A phenylalanine on an exposed β-strand offers its backbone to the binder at this site on ribonuclease H from Agaricomycetes, an enzyme that cuts the RNA of RNA–DNA hybrids. The binder is a 74-residue miniprotein with three helices and a short strand. All structures and binding effects described here are predicted by computation, and none is measured in the laboratory.

Target sequence: MIKLYGVSTMRHTTHPMDVYVDGACLNNGRKNARAGSGAYWGPGCARNVSVRVPGAQTNNRAEVFAVLCVLRNESPQKPLHVYSDSEYVMESLITRGPQNAARGWDVTNGDLLRDAASLLRRRPAPVTFIQVKGHIGLKPHDMADSLAKDGALLPDAPHYAPLTDQSCLCSFRSRASA

Starting binder: LTPKQKKDLEEGEREARRKFKEIAKNAKGKSKKELLKEVKDVLNSMAEELKKKGIKVYPASPSEYFRWAGLVFQ

Modelled complex:
């Protein structure tokens, strides 16, 4: 029996959901940097994301965390078009994903990248990342940018809880699984 | 995306889905590895054709997923 990533068993008549992501980092590269992640499905959508980035306050981490939030907030049965201006995220997660995984995710933002990859693996529906140019004035991407900037203004970033910890898996599994 | 780019994206994805259905129909007698390579090749071809039309896409391809898990199906 052949059950490939959304090939024969996908709810194939479902149109992909368009979601726009962006990261923002105020004072990027400085001690007082503040990073936020934004994700935009549409006006007033409850799934829209505006959050403070956990851990290191960098723009690249904000971009990865935005994608991770999308994968958590949308049904795994729903095909996704994720629009991002971050070549870093798409290269790190998709293009170099196998290489990074072979290193045990011992790369910058590997904690988030590992969890995003794990969620991608578990989705029955396809996810396609589409590169957009951030300075072109694409209105839904501008909304994601605003959500990210608002997230950067939120108080203290929470500690990031890896998926294994969030699932309350057995305690002897102390390392995050790859 | 411009209206033309969105149409091109949708057409590219439709063609990829058609090719996936053909792979599934012709799957008898093929190994899991052969089938996954065919799927990967379809996705890579779609990405390359869309790139020629000015649309850069990154399908979350099976190759990354299978390398990490060591699992092809089930």

Every mutation is in the binder. Each trial is compared with the parent sequence, the best design up to that point.

## Trial 1: Val39 and Tyr58

We begin with isoleucine in place of Val39 and glutamate in place of Tyr58. Val39, in helix 2, touches target Leu4. Tyr58, on the binder's strand, lies against target Met90 and Ile94, hydrogen-bonds to Glu91 and pairs backbones with Phe129.

The variant is far inferior by the score, and the parent stays. No reliable binding arrangement emerges. Glutamate is the likelier culprit, since it would put a negative charge beside target Glu91 and uncover hydrophobic surface, but the mutations are not separated.

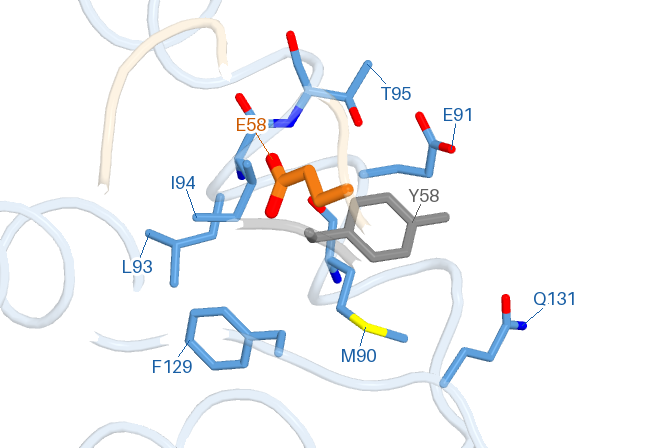
Glutamate in place of Tyr58, overlaid on the parent's pose near target Met90, Glu91 and Ile94, with the old side chain gray, the new one orange and target residues blue. Dashes in these pictures mark polar contacts in a single prediction; the text counts only contacts that most of the models share.

## Trial 2: Tyr58 and Trp68

Next comes histidine in place of Tyr58, with valine in place of Trp68. Tyr58 has the contacts just described, while Trp68, in helix 3, rests against target Gly97, Ala101 and Trp105.

The modelled interaction gets weaker, and neither mutation is kept. Again the binder cannot be placed with confidence. Both side chains shrink, so lost packing at either position could be responsible.

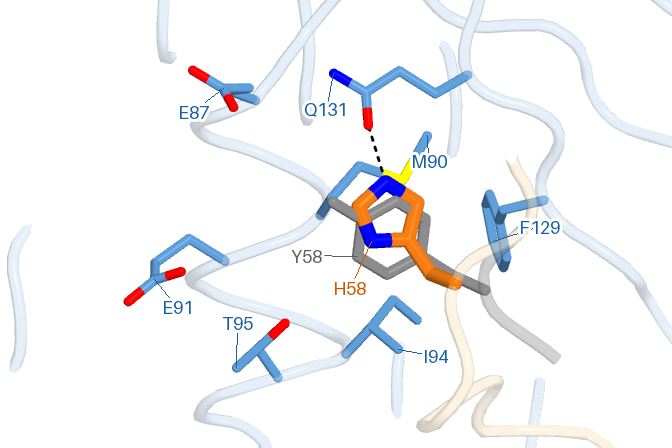
Histidine in place of Tyr58, near target Met90, Glu91, Ile94 and Phe129.

## Trial 3: Glu13 and Tyr58

This variant has lysine in place of Glu13 and serine in place of Tyr58. Glu13, in helix 1, touches and hydrogen-bonds to target His81, and Tyr58 still spans target Met90, Glu91 and Ile94.

The result is a large predicted loss, so the parent stands. The pose is too uncertain to read. Lysine cannot accept a hydrogen bond as glutamate can, and serine is probably too small to replace a ring.

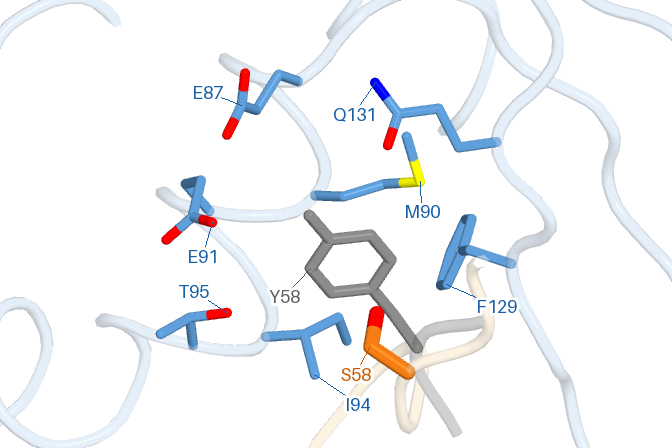
Serine in place of Tyr58, overlaid on the parent's pose near target Met90, Glu91 and Ile94.

## Trial 4: Ala60 and Glu64

Here we have glutamine in place of Ala60 and isoleucine in place of Glu64. Ala60, just past the strand, touches target Val127 and pairs with its backbone. Glu64, in helix 3, only grazes target Pro98 and Ala117.

The predicted effect is strongly positive, and this becomes the parent sequence. Gln60 hydrogen-bonds to the backbones of target Leu120 and Val127, while Ile64 settles against Arg121 and Pro126. The binder shifts, bringing its Arg17, Phe20 and Lys21 onto target Met10. A longer polar reach and a new hydrophobic contact plausibly help, though the credit belongs to the pair.

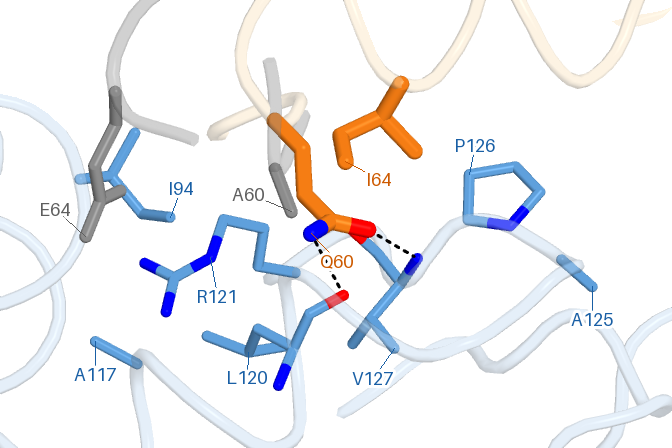
Glutamine in place of Ala60 and isoleucine in place of Glu64, with target Leu120, Arg121, Pro126 and Val127.

## Trial 5: Lys6 and Ala69

The mutations are phenylalanine in place of Lys6 and valine in place of Ala69. Lys6, in helix 1, brushes target Tyr20, and Ala69, in helix 3, brushes target Ser8 and Met10.

This design is predicted to bind better, and both mutations carry forward. Phe6 meets target Tyr83, which binder Leu1 lets go, while Val69 remains only lightly on Met10. Binder Tyr58 regains its hydrogen bond to target Glu91, although Val57 and Trp68 each lose a contact. The meeting of two aromatic rings is an attractive explanation, but it is not tested alone.

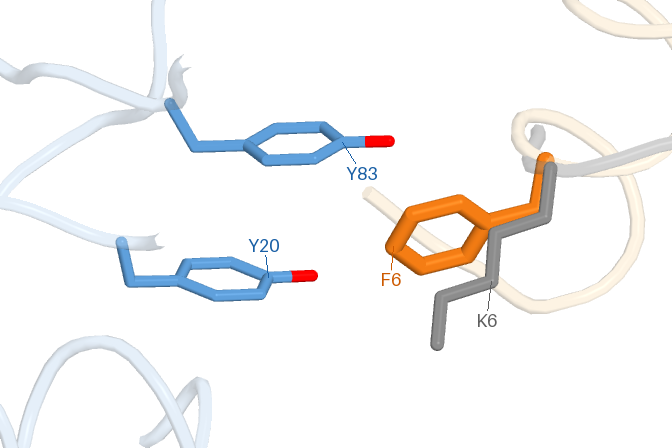
Phenylalanine in place of Lys6, beside target Tyr20 and Tyr83.

## Trial 6: Ile55 and Phe73

Now take alanine in place of Ile55 and tyrosine in place of Phe73. Ile55, just before the strand, scarcely reaches target Ile130. Phe73, in the tail, has no consistent partner in this parent.

The modelled interaction gets much weaker, and the pair is dropped. No dependable pose is found, and the old contacts do not explain why. Ile55 may support the binder's own fold.

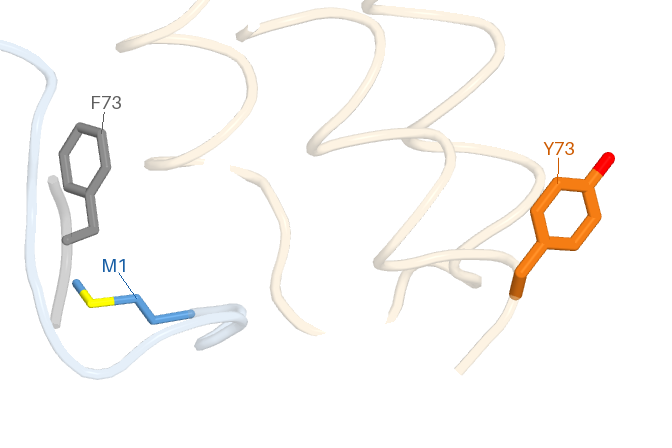
Tyrosine in place of Phe73, overlaid on the parent's pose near target Met1.

## Trial 7: Pro59 and Phe66

This trial puts leucine in place of Pro59 and leucine in place of Phe66. Pro59, at the strand's end, skims target Ile94 and Thr128. Phe66, in helix 3, makes no lasting target contact.

The variant is superior by the score and takes over as parent. Leu59 lies against target Thr128, while Leu66 stays out of the interface. Binder Val57 returns to Thr128, Tyr58 leans on target Glu91, and Trp68 reaches target Ala125. Leucine at 59 may seat the strand more snugly, though an internal effect of Leu66 remains possible.

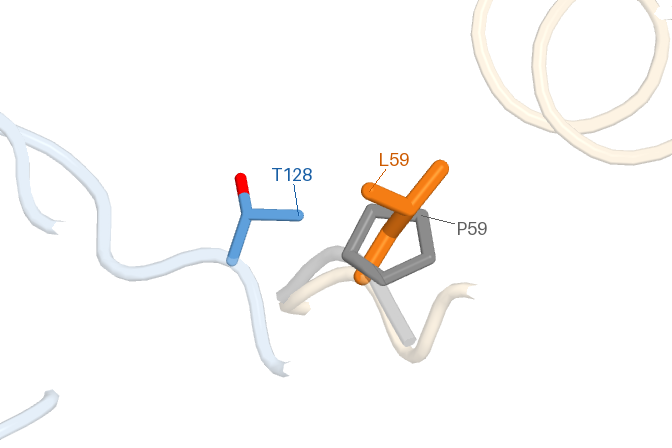
Leucine in place of Pro59, next to target Thr128.

## Trial 8: Leu1 and Leu9

We turn to alanine in place of Leu1 and glutamine in place of Leu9. Both leucines touch target Ile130, and Leu9, in helix 1, also touches His81.

A large predicted loss follows, leaving the parent unchanged. Ala1 only grazes target Leu138. Gln9 keeps Ile130 and hydrogen-bonds to Tyr83, but gives up His81. The pose moves, and binder Trp68 and Val69 leave target Met10. The new hydrogen bond seems a poor exchange for hydrophobic cover.

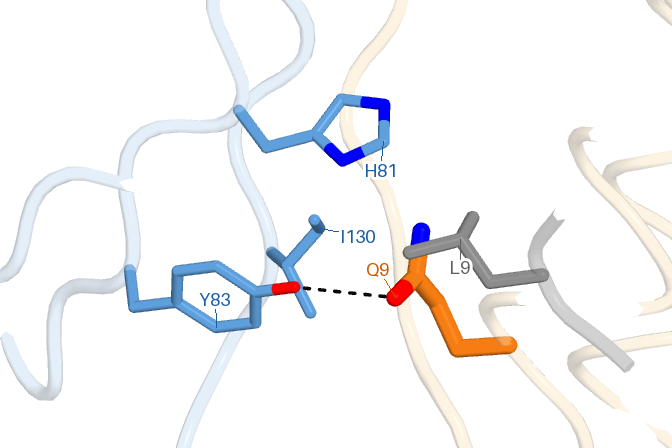
Glutamine in place of Leu9, among target His81, Tyr83 and Ile130.

## Trial 9: Val69 and Leu71

Serine goes in place of Val69, which now rests on target Met10, and aspartate in place of Leu71, a tail residue touching target Leu4.

The score is essentially unchanged, and the parent is retained. Neither new residue holds a target contact, and binder Arg17 and Trp68 also leave Met10. Meanwhile binder Trp68 and Val72 find target Thr14, and Phe6 finds Leu138. This edge of the interface appears able to trade one contact for another.

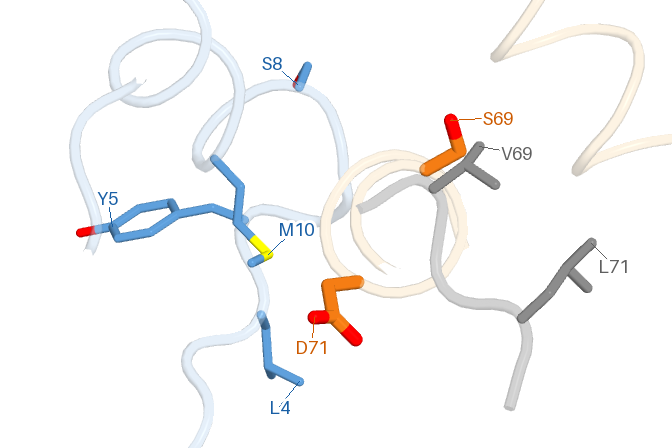
Serine in place of Val69 and aspartate in place of Leu71, near target Leu4, Ser8 and Met10.

## Trial 10: Phe6 and Tyr58

The next pair is arginine in place of Phe6 and asparagine in place of Tyr58. Phe6 touches target Tyr83, while Tyr58 covers target Met90, Glu91 and Ile94, with hydrogen bonds to Glu91 and the Phe129 backbone.

The variant is predicted to bind far worse and is set aside. Arg6 swaps Tyr83 for a salt bridge with target Asp18. Asn58 keeps Met90 and the backbone pairing but loses Glu91 and Ile94. Binder Leu1 and Leu9 also come off target Ile130. Backbone pairing and a new salt bridge apparently cannot make up for two missing rings.

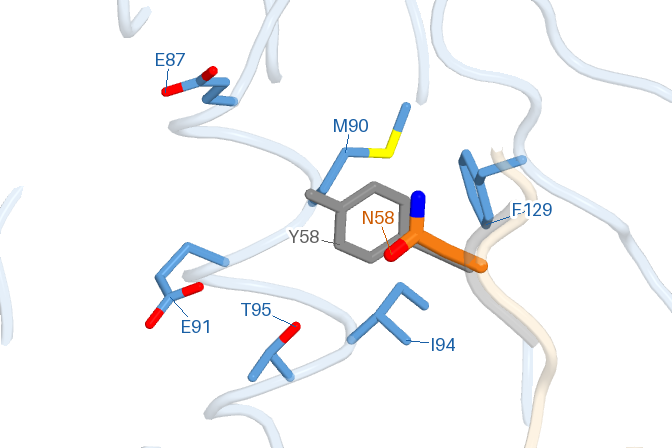
Asparagine in place of Tyr58, with target Met90, Glu91, Ile94 and Phe129.

## Trial 11: Val57 and Arg67

Consider leucine in place of Val57 and glutamate in place of Arg67. Val57, on the strand, touches target Thr128. Arg67, in helix 3, hydrogen-bonds to the backbones of target Arg121 and Arg123.

The predicted effect is about neutral, so the parent remains. Leu57 reaches both Thr128 and Ile130, while Glu67 has no steady partner. The pose shifts, taking binder Leu9 off target Ile130 and moving Trp68 from target Met10 to Thr14. Either the arginine's bonds matter little or the gains offset them.

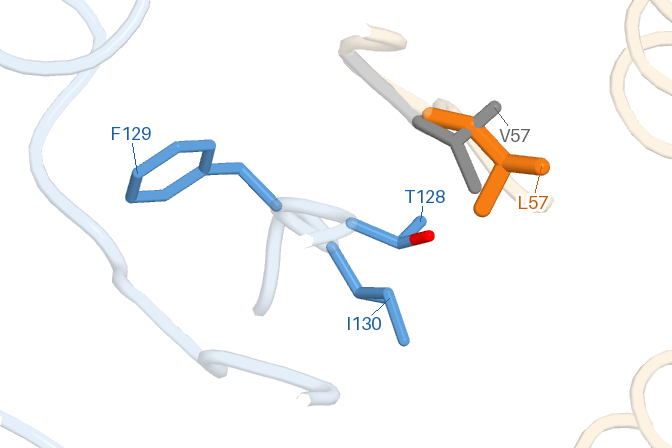
Leucine in place of Val57, alongside target Thr128, Phe129 and Ile130.

## Trial 12: Arg67 and Trp68

Helix 3 receives proline in place of Arg67 and tyrosine in place of Trp68. Arg67 bonds to the target backbone as before, and Trp68 now sits among target Met10, Thr13, Ala125 and Pro126.

The design is inferior by the score and is not adopted. Pro67 loses the arginine's bonds. Tyr68 exchanges Thr13 for Pro124 and hydrogen-bonds to the Ala125 backbone, while binder Val69 leaves Met10. Since the glutamate variant lost those same arginine bonds without a net penalty, I suspect proline's disturbance of the helix, or the smaller ring at 68.

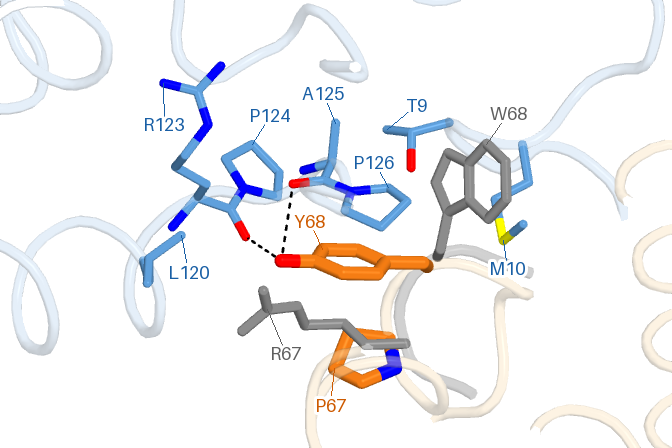
Proline in place of Arg67 and tyrosine in place of Trp68, near target Met10, Arg123, Pro124, Ala125 and Pro126.

## Trial 13: Glu13 and Phe73

This time it is proline in place of Glu13, the hydrogen-bond partner of target His81, and valine in place of Phe73, which now touches target Ile2.

The predicted effect is strongly negative, and the parent holds. Pro13 still touches His81 but cannot hydrogen-bond to it, and Val73 loses Ile2. Binder Leu1 and Arg17 also slip from target Ile130 and Met10, respectively. Proline in the middle of helix 1 may distort it, so the missing bond need not be the whole cause.

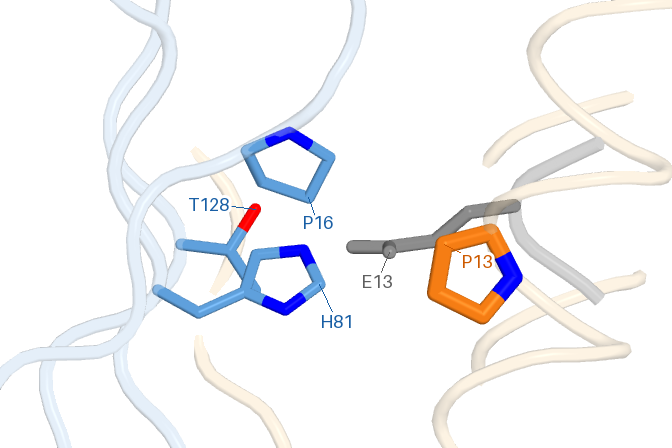
Proline in place of Glu13, near target Pro16, His81 and Thr128.

## Trial 14: Lys56 and Val57

On the strand, we have glutamate in place of Lys56 and leucine in place of Val57. Lys56 forms a salt bridge with target Glu87, touches Gln131 and pairs with its backbone. Val57 touches target Thr128.

The modelled interaction gets far weaker, so both are discarded. Glu56 retains only the backbone bond, and Leu57 again reaches Thr128 and Ile130. The pose shifts, pulling binder Leu1 and Leu9 off Ile130. Because Leu57 was tolerated in trial 11, the likely cause is the charge reversal, which turns attraction to Glu87 into repulsion.

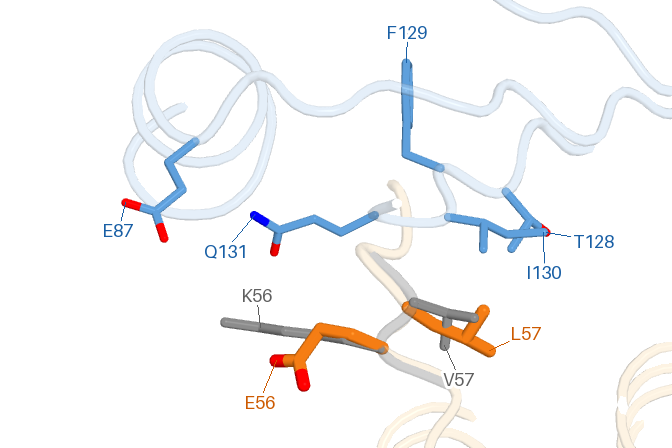
Glutamate in place of Lys56 and leucine in place of Val57, with target Glu87, Thr128, Ile130 and Gln131.

## Trial 15: Leu1 and Phe73

The chain's ends receive alanine in place of Leu1, which touches target Ile130, and tyrosine in place of Phe73, which touches target Ile2.

There is no clear predicted gain or loss, and the parent stays. Ala1 moves to target Tyr83, Tyr73 keeps Ile2, and binder Trp68 and Val69 gain hydrogen bonds to target Thr9 and Ser8, respectively. This tolerance points to Gln9 as the trouble in trial 8 and, less firmly because the parent differed, to Ala55 in trial 6.

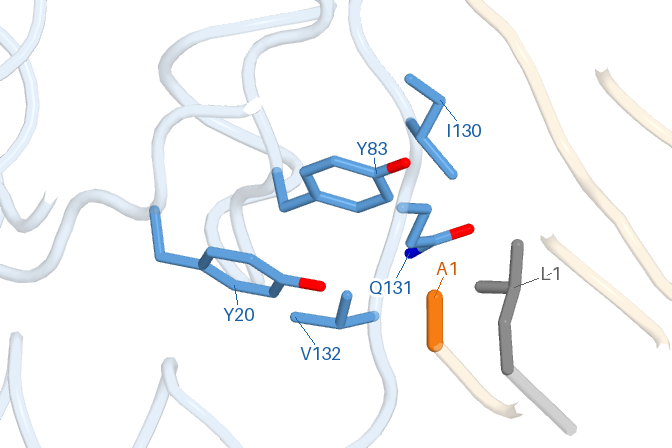
Alanine in place of Leu1, near target Tyr20, Tyr83 and Ile130.

## Trial 16: Ala27 and Gly70

Here the mutations are methionine in place of Ala27 and threonine in place of Gly70, both in loops. Ala27 has no regular target contact, and Gly70 just brushes target Tyr5 and Gly6.

Predicted binding is about the same, and neither is kept. Neither new side chain engages the target steadily, which probably explains the indifference. Small rearrangements include binder Trp68 again trading target Met10 for Thr14.

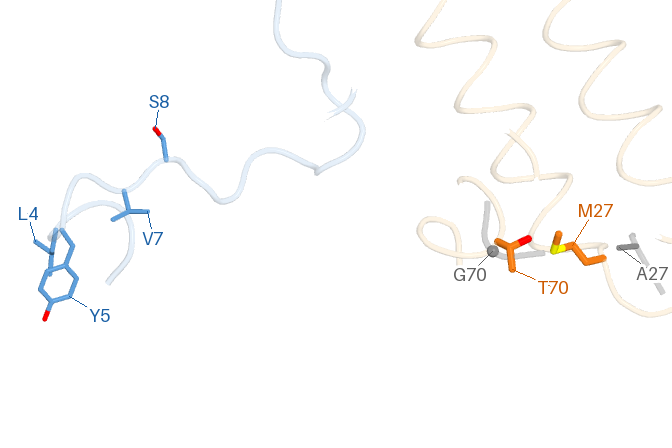
Threonine in place of Gly70 and methionine in place of Ala27, with target Leu4, Tyr5, Val7 and Ser8.

## The resulting design

The best design overall comes from trial 7 and adds Phe6, Leu59, Gln60, Ile64, Leu66 and Val69 to the start. It is far superior to the start by the score, and its interface is predicted with confidence.

Final binder: LTPKQFKDLEEGEREARRKFKEIAKNAKGKSKKELLKEVKDVLNSMAEELKKKGIKVYLQSPSIYLRWVGLVFQ

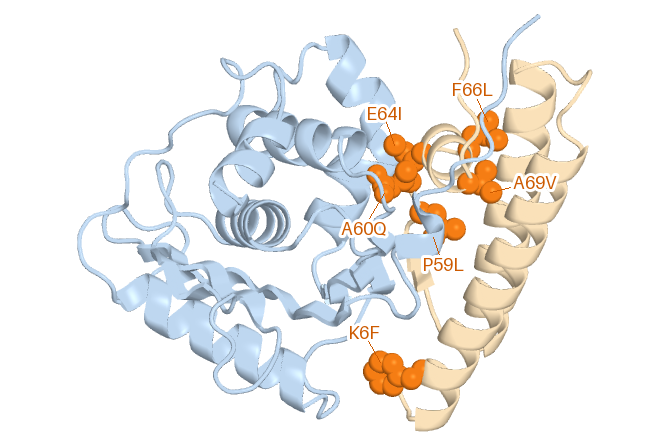
The whole final complex, with the target pale blue, the binder pale orange and side chains that differ from the start as orange spheres.

## What this target wants

The predictions favor a binder strand paired with the target backbone at Phe129 and Gln131. It should carry a positive side chain at 56, facing target Glu87, and tyrosine at 58, covering target Met90 and Ile94 while bonding to Glu91. Every variant replacing that tyrosine fares worse, though each has a second mutation.

Beyond the strand, they favor leucine at 59 against target Thr128, glutamine at 60 reaching the target backbone, hydrophobic isoleucine at 64 beside target Pro126, and tryptophan at 68. On helix 1, they favor an aromatic ring at 6 against target Tyr83, leucine at 9 over Ile130 and glutamate at 13 for His81. These preferences all rest on paired mutations.

Binder positions 1, 27 and 69 to 71 look permissive. The changes to avoid, by these predictions, are a negative charge at 56, smaller or acidic residues at 58, a polar residue at 9, proline within the contacting helices and probably a trimmed Ile55.